Target, a DUF4912 domain-containing protein from Clostridium (possibly a single domain of it): MNSTKSKIVLMVQSARRVYCYFSVSPLFIKEFSDKHGEALWNGSKPVLKVYELHGNEENEIESIFIDTFADNWYIDLNKDAIDILVKLKRLLPDNTYIDVATSNKVTTPRMVESQDTSVYYKDIKE

Starting design, a 92-residue minibinder: SRRERRRRYRRYPRPFLGNQPEFLDSPEVLELESDEELDAFFDQLEREHPELFSGEAFDDFARQLSDEQLEDLEDFFRRAHRERRRRARERQ

Structure prediction before any mutation:
């Protein structure tokens, strides 16, 4: 099945690490290249931008330039227990960004190793 | 079915190889034409080199995924493999 939409899926691995996998639709690339030229696309760089969510606000907390042909990435976070989403973007040679895909939202857990589990074990394990 | 999900997930070690795409672009992997060949290759790799597929982070990750999420990840891995093969053929 050939999707007409680019995709990024976000998953929680741990309290401070998330995993995403993603693809750029061939149709999106063709339409962009037909309109703006292949050179602009070939000169662009893939970027994962991480946003922390607060109500209806999205606050960028991380911007990651990834390998050109990567289709998945582990993202380390500097705090736990946050709501986030990730956007796949391309940085064009003219320093503007284009949006490729936006992920689902996830909530990372609190750091749950020995400390968090032992203090609130019953409430957390519910 | 949980053992089957963990086995299938380990056959497609994307979470452990997320920042190391060069393995998936190797000629040995790119010559695998079907889903069945791809599955068999990673089953063999897991048997011969279980260290590439094991780890507490992987087990914790697999436990957090629903059946639907695991299926989507496996479908994505197979589709990504076909795309990598297509790109390699275009470069010839």
């Amino acid at each position: 099945m050939n999707s007409t939409k680019s995709k990024i899926v976000l998953m929680v691995q741990s309290a401070r690490r998330v995993y995403c996998y993603f693809s750029v639709s061939p149709l999106f690339i063709k339409e962009f290249s037909d309109k703006h030229g292949e050179a602009l696309w070939n000169g662009s760089k893939p970027v994962l931008k991480v946003y922390e969510l607060h109500g209806n606000e999205e606050n960028e907390i991380e911007s990651i330039f990834i390998d050109t042909f990567a289709d998945n990435w582990y993202i380390d976070l500097n705090k736990d227990a946050i709501d986030i989403l990730v956007k796949l973007k391309r940085l064009l040679p003219d320093n503007t960004y284009i949006d490729v895909a936006t992920s689902n939202k996830v909530t990372t857990p609190r750091m749950v190793e020995s400390q968090d589990t032992s203090v609130y074990y019953k409430d957390i394990k519910e | 079915s949980r053992r089957e999900r963990r086995r299938r997930y380990r056959r497609y070690p994307r979470p452990f190889l997320g920042n190391q795409p060069e393995f998936l672009d190797s000629p040995e992997v790119l010559e695998l034409e079907s889903d069945e060949e791809l599955d068999a290759f990673f089953d063999q790799l897991e048997r011969e080199h279980p260290e590439l597929f094991s780890g507490e982070a992987f087990d914790d990750f697999a436990r957090q995924l629903s059946d639907e999420q695991l299926e989507d990840l496996e479908d994505f891995f197979r589709r990504a493999h076909r795309e990598r093969r297509r790109r390699a053929r275009e470069r010839q």

The site lay across the target's strands, including M11, Y19, Y21, W73 and Y74, and extended to a loop carrying F69 and D71. Binder F61, in helix 4, rested against target M11, V12, Q13 and Y19. Helix 5 gathered D72, L73 and F76 around target Y21, while a binder loop reached target N72, W73 and Y74. All structures and binding outcomes here came from a prediction model, and none was measured.

The first design, F76H in helix 5, was predicted to boost binding and became the best design so far. Histidine kept the phenylalanine's contacts with target Y21, F22 and D71 and added a hydrogen bond to the D71 backbone. The binder shifted, and its R79 lost a hydrogen bond to the backbone of target M1. A ring with polar atoms probably suited this boundary between aromatic side chains and exposed backbone.

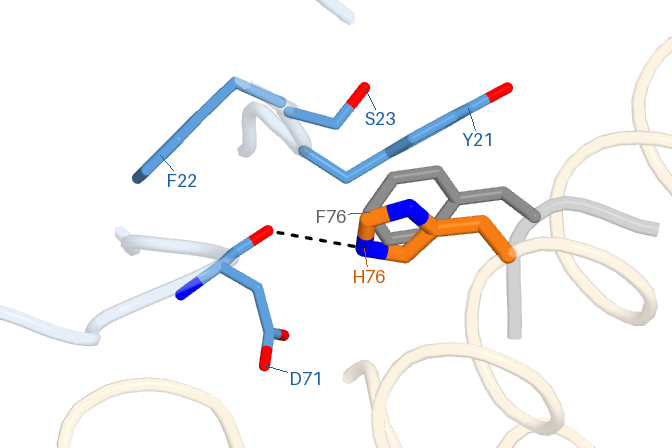
F76H beside target Y21, F22, S23 and D71, with the old side chain in gray, the new one in orange and target residues in blue. Only one of the repeated predictions is pictured each time, with dashes for its possible hydrogen bonds; the text counts only contacts that most of the models share.

N19W, in the binder's loop, made the design less likely to bind, by the model. Asparagine had lain against target W73 and Y74 and hydrogen-bonded to the Y74 backbone. Tryptophan only grazed target N72 and Y74 as the binder moved, suggesting that the large ring could not settle where the small amide had been.

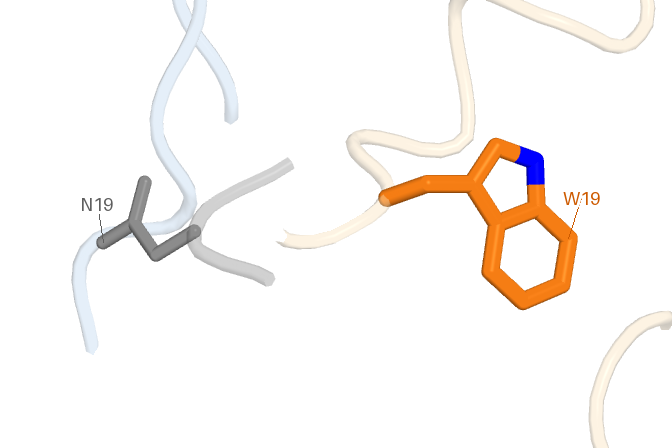
N19W, with the old binder laid onto the new pose and no target residue near enough to draw.

Predicted binding was about the same with F61M in helix 4, so the best design so far kept its phenylalanine. Despite a change in pose, methionine met the same target residues, M11, V12, Q13 and Y19. The patch apparently accepted a flexible hydrophobic chain as readily as an aromatic ring.

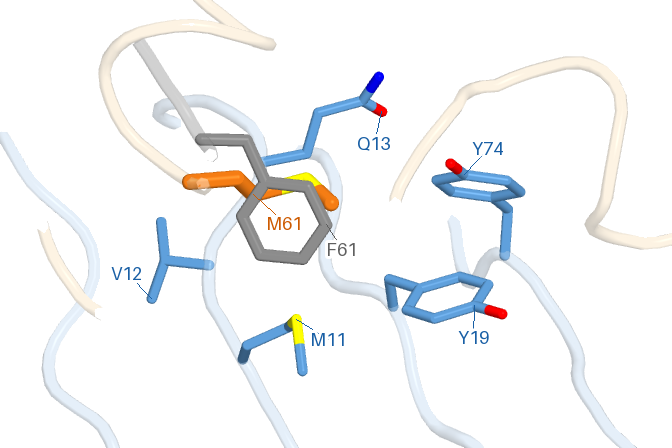
F61M among target M11, V12, Q13, Y19 and Y74.

Together, A57L, F58K and F61V in helix 4 were predicted to diminish binding greatly. Binder A57 and F58 had only brushed target Q13, while F61 had covered the patch around target M11. The model could no longer place the binder reliably. Valine may have been too short, or lysine may have disturbed the helix's packing, but their effects could not be separated.

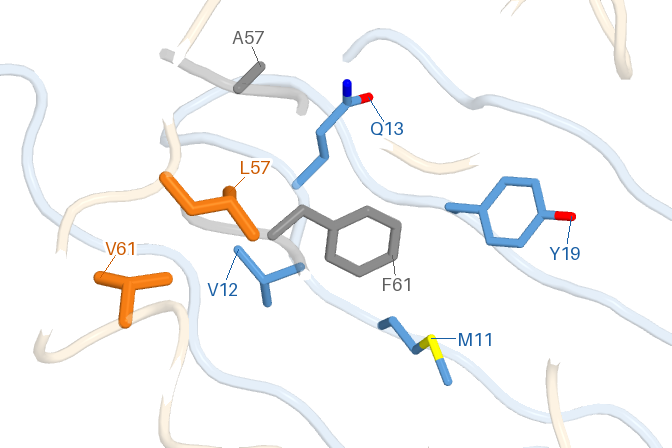
F61V and A57L laid onto the earlier design's pose, near target M11, V12, Q13 and Y19.

With R91Y, at the end of helix 5, the design was about as likely to bind as before, by the model, and the substitution was dropped. Arginine had made no consistent contact and tyrosine merely skimmed target F69, probably too peripheral a touch to matter.

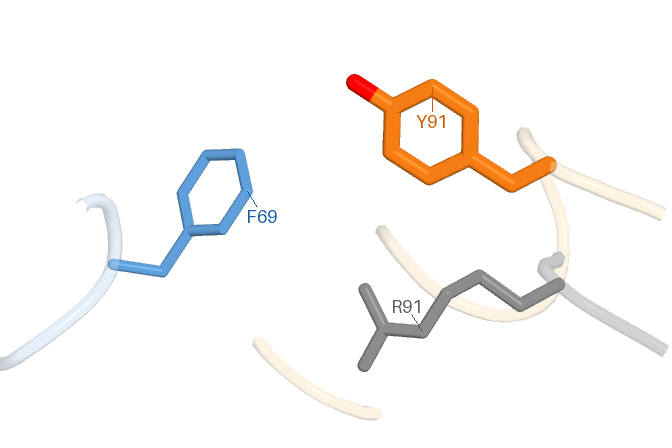
R91Y near target F69.

The design combining F16K, F58R and A80L was far less likely to bind, by the model. Binder F16 in the loop and F58 in helix 4 had lightly touched target Y74 and Q13, respectively, and A80 in helix 5 had sat against target D71. No dependable pose remained. Trading two aromatic residues for charges might have weakened the binder's fold, and leucine might have crowded the target loop.

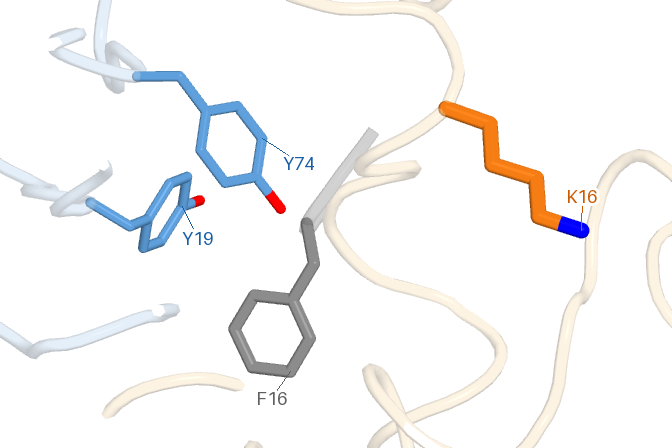
F16K laid onto the earlier design's pose, beside target Y19 and Y74.

P13L, L17A and E31A boosted predicted binding, and all three were carried forward. None of the original residues had held a steady contact. In the shifted pose, binder L13 in helix 1 leaned on target Y19 and made a backbone hydrogen bond to target Y74. Binder A17 in the loop just reached target N72, and A31 in helix 2 stayed out of the interface. Leucine offers both a hydrophobic side chain and the backbone NH that proline lacks, a plausible explanation, although it was not introduced alone.

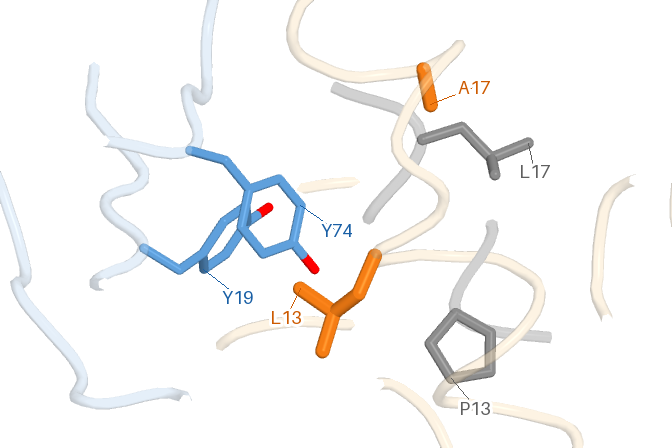
P13L and L17A near target Y19 and Y74, with the old binder laid onto the new pose.

The model predicted that R84Y in helix 5 would diminish binding. Arginine's salt bridge with target D71 gave way to a hydrogen bond from tyrosine to the backbone of target F69. The binder moved, its E28 hydrogen-bonding to target Y121 and its E51 meeting target V119. These additions apparently did not make up for the lost charge pair.

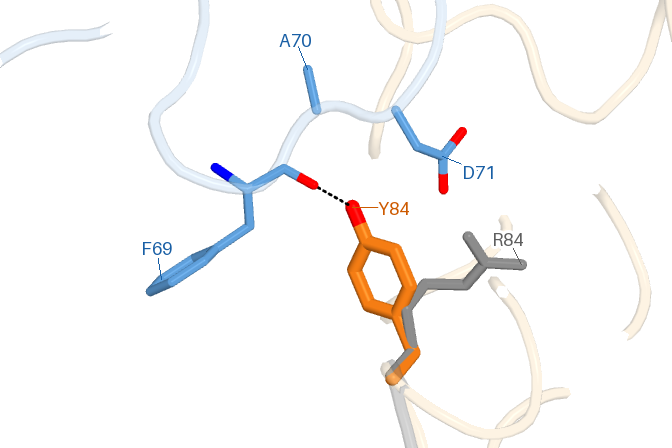
R84Y near target F69, A70 and D71, with the old binder laid onto the new pose.

N19G, L45E and D72Q left predicted binding essentially unchanged and were not kept. Glycine gave up the loop's hold on target W73 and Y74 for a faint touch on D67, and position 45 in helix 3 had no steady contact either way. Binder D72 had formed a salt bridge with target K7 and both hydrogen-bonded to and rested on Y21, whereas glutamine only grazed Y21. As the pose changed, binder L73 replaced L65 against target M11, H76 left target F22, and R79 moved away from the like charge of target K7. Relief of that repulsion may have offset some losses, but the contacts did not fully explain the result.

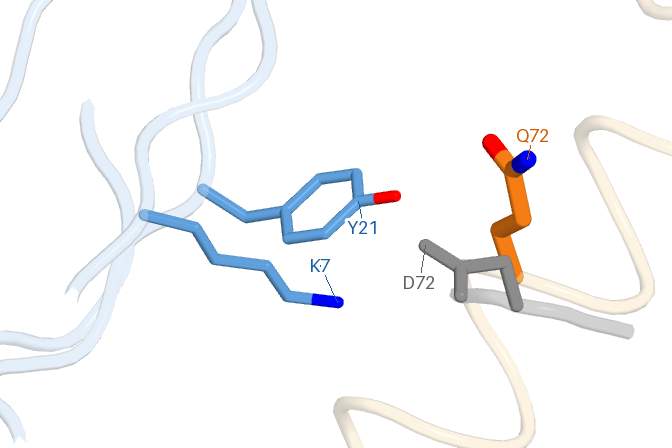
D72Q beside target K7 and Y21.

L73I in helix 5 sharply diminished predicted binding. Isoleucine kept leucine's contact with target Y21 and added one with M11, but the binder shifted and its D72 no longer rested against Y21. That seemed a small change for so large a penalty. Isoleucine branches next to the backbone and favors helices less than leucine does, which may have altered how helix 5 sat on the strands.

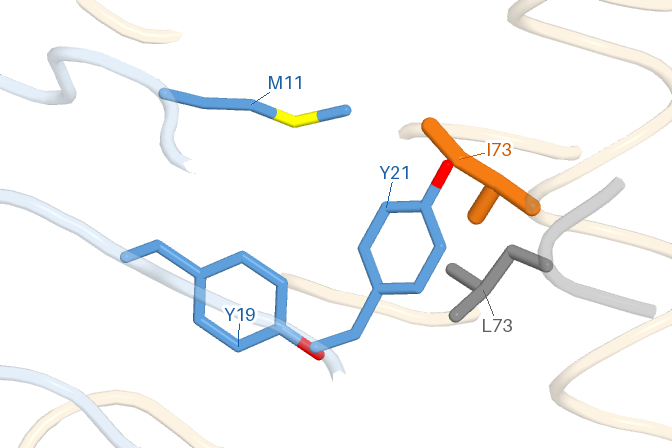
L73I among target M11, Y19 and Y21.

A design with A57E, F61M and R78Y was more likely to bind, by the model, and became the best design so far. In helix 4, glutamate lay against target Q13, which alanine had scarcely reached. Methionine retained target M11, Q13 and Y19 but let go of V12 and Y74. Position 78 in helix 5 made no steady contact before or after. Binder H76 lost target F22, and R79 was no longer close to target K7. Since F61M alone had been neutral in an earlier background, the fuller contact at 57 or the eased repulsion may have helped, but the gain belonged to the set.

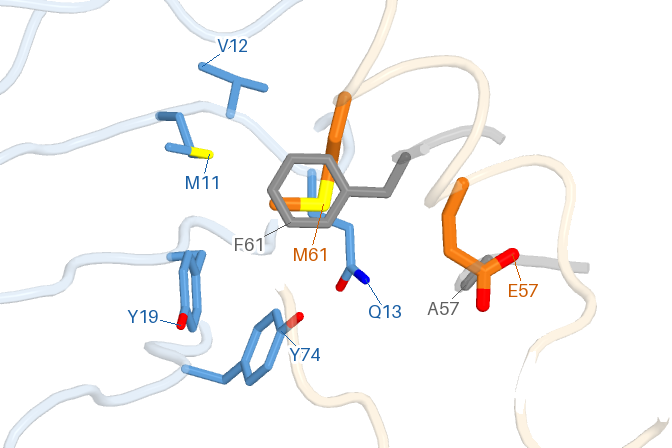
F61M and A57E with target M11, V12, Q13, Y19 and Y74.

L13Q in helix 1 was predicted to diminish binding. Leucine's contact with target Y19 and its backbone hydrogen bond to target Y74 both disappeared, leaving glutamine only glancing off Y74, although binder A17 settled against that residue in the new pose. Glutamine also has a backbone NH, so leucine's hydrophobic side chain probably helped hold this segment in place.

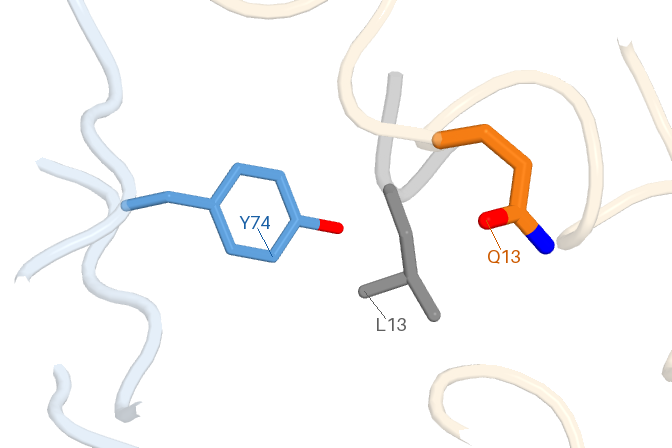
L13Q near target Y74, with the old binder laid onto the new pose.

By the model, N19H, P21I and M61E made binding much less likely. The binder's loop was repositioned: H19 left target W73 and Y74 to touch and hydrogen-bond with K122, and I21 met target A70 and W73, where proline had brushed D67. Binder E61 contacted target V12 and Q13 but lost M11 and Y19. Binder L73 picked up target M11, while E57 lost target Q13. A carboxylate is costly to bury in a hydrophobic patch, though the loop substitutions could also have been responsible.

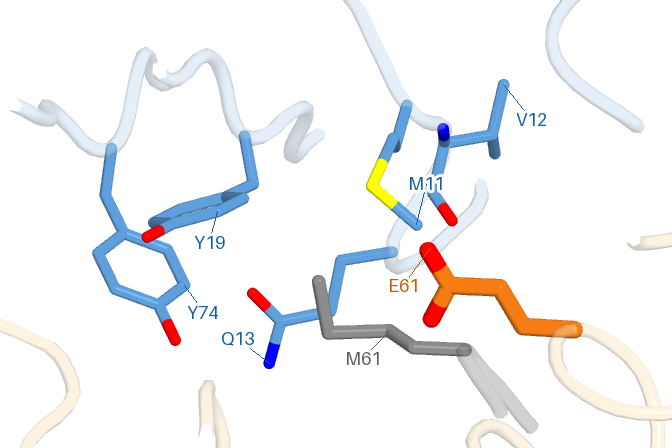
M61E among target M11, V12, Q13, Y19 and Y74.

R79E in helix 5 made no appreciable difference to predicted binding and was not retained. Neither side chain consistently touched the target. With the arginine already clear of target K7, reversing the charge presumably had little repulsion to relieve.

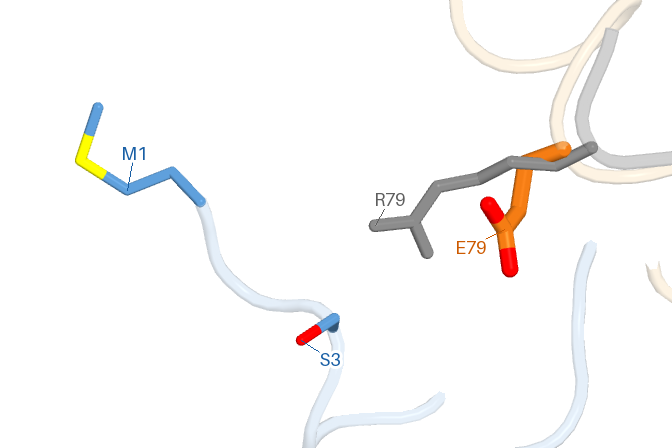
R79E near target M1 and S3.

The combination of A17N, E57I and R91M was less likely to bind, by the model. The pose changed, and loop position 17 exchanged a light touch on target N72 for equally light ones on Y121, K122 and D123. Binder I57 kept target Q13 and added V119, binder Q64 came to rest on target V12, and position 91 stayed free. The added contacts brought no predicted benefit, and no single substitution could be blamed.

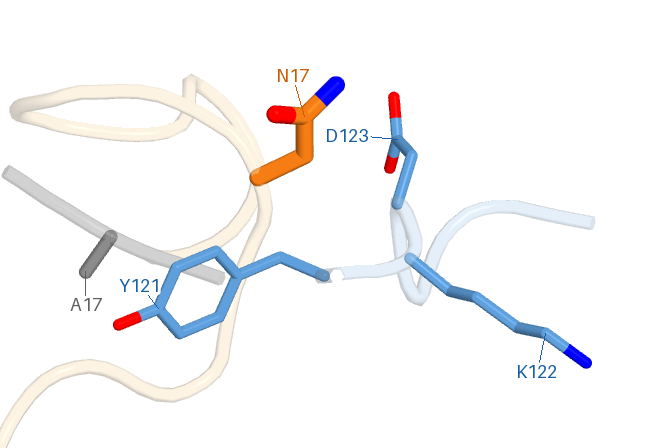
A17N near target Y121, K122 and D123, with the old binder laid onto the new pose.

Predicted binding was greatly diminished by L13W, M61W and R79Y. Binder W13 still lay on target Y19 and hydrogen-bonded to Y74, and W61 added target V12 to methionine's partners. Binder Y79 skimmed target M1, S23, V24 and P26, where arginine had made no steady contact, and E57 lost target Q13. These contacts hardly accounted for the size of the drop, though two tryptophans beside target Y19 may have been too bulky.

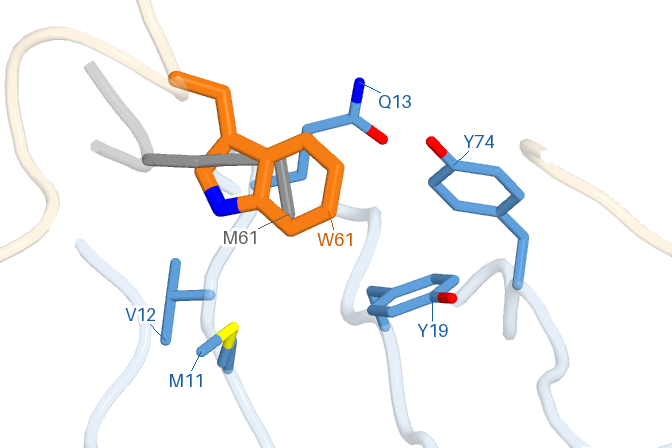
M61W among target M11, V12, Q13, Y19 and Y74.

With R14Y, A17Q and D72Y, the design was far less likely to bind, by the model, and its position on the target became uncertain. In the binder's loop, R14 had formed a salt bridge with target D71 and A17 had grazed N72. Binder D72 had paired with target K7 and engaged Y21. Removing two salt bridges while adding two large rings may have been too much, although an earlier design had tolerated losing the one to K7.

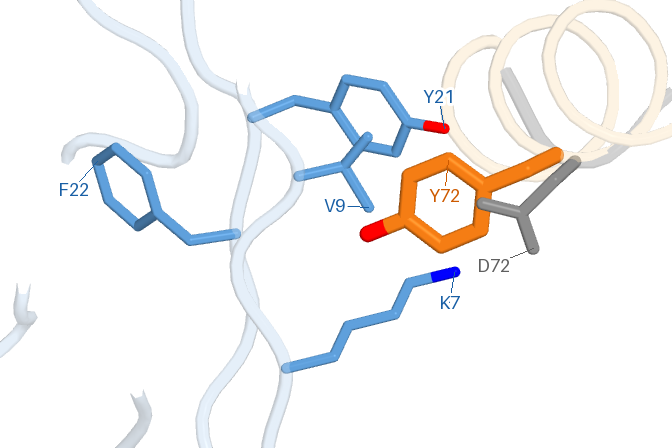
D72Y laid onto the earlier design's pose, beside target K7, V9, Y21 and F22.

The best design overall carried P13L, L17A, E31A, A57E, F61M, F76H and R78Y. By the model, it was far more likely to bind than the starting design, and its interface was predicted with confidence.

Final sequence: SRRERRRRYRRYLRPFAGNQPEFLDSPEVLALESDEELDAFFDQLEREHPELFSGEEFDDMARQLSDEQLEDLEDHFYRAHRERRRRARERQ

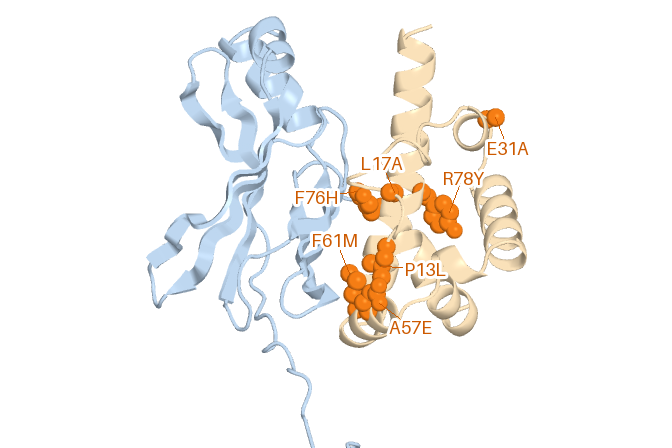
The whole final complex, with the target in pale blue, the binder in pale orange and side chains that differ from the start as orange spheres.

The predictions favored a binder that covered the target's strands with medium-sized hydrophobic side chains: leucine at 13 on target Y19, methionine or phenylalanine at 61 across target M11, Q13 and Y19, and leucine at 73 on target Y21, with binder L65 also meeting M11. Beside that surface they favored polar partners for target D71, namely histidine at 76 for its backbone and arginine at 84 for its charge. Binder R14 and A80 also met D71, E57 lay against target Q13, and Q64 and R87 reached target V12 and F69, though none of these contributions was isolated. Binder N19 and D72 made specific polar contacts, yet both were replaced in one design without a net predicted loss.

The clearest things to avoid, from single substitutions, were isoleucine at 73, glutamine at 13, tryptophan at 19 and tyrosine at 84. With less certainty, because they came in groups, the predictions also disfavored valine, glutamate or tryptophan at 61, positive charges in place of binder F16 and F58, and tyrosines in place of binder R14 and D72.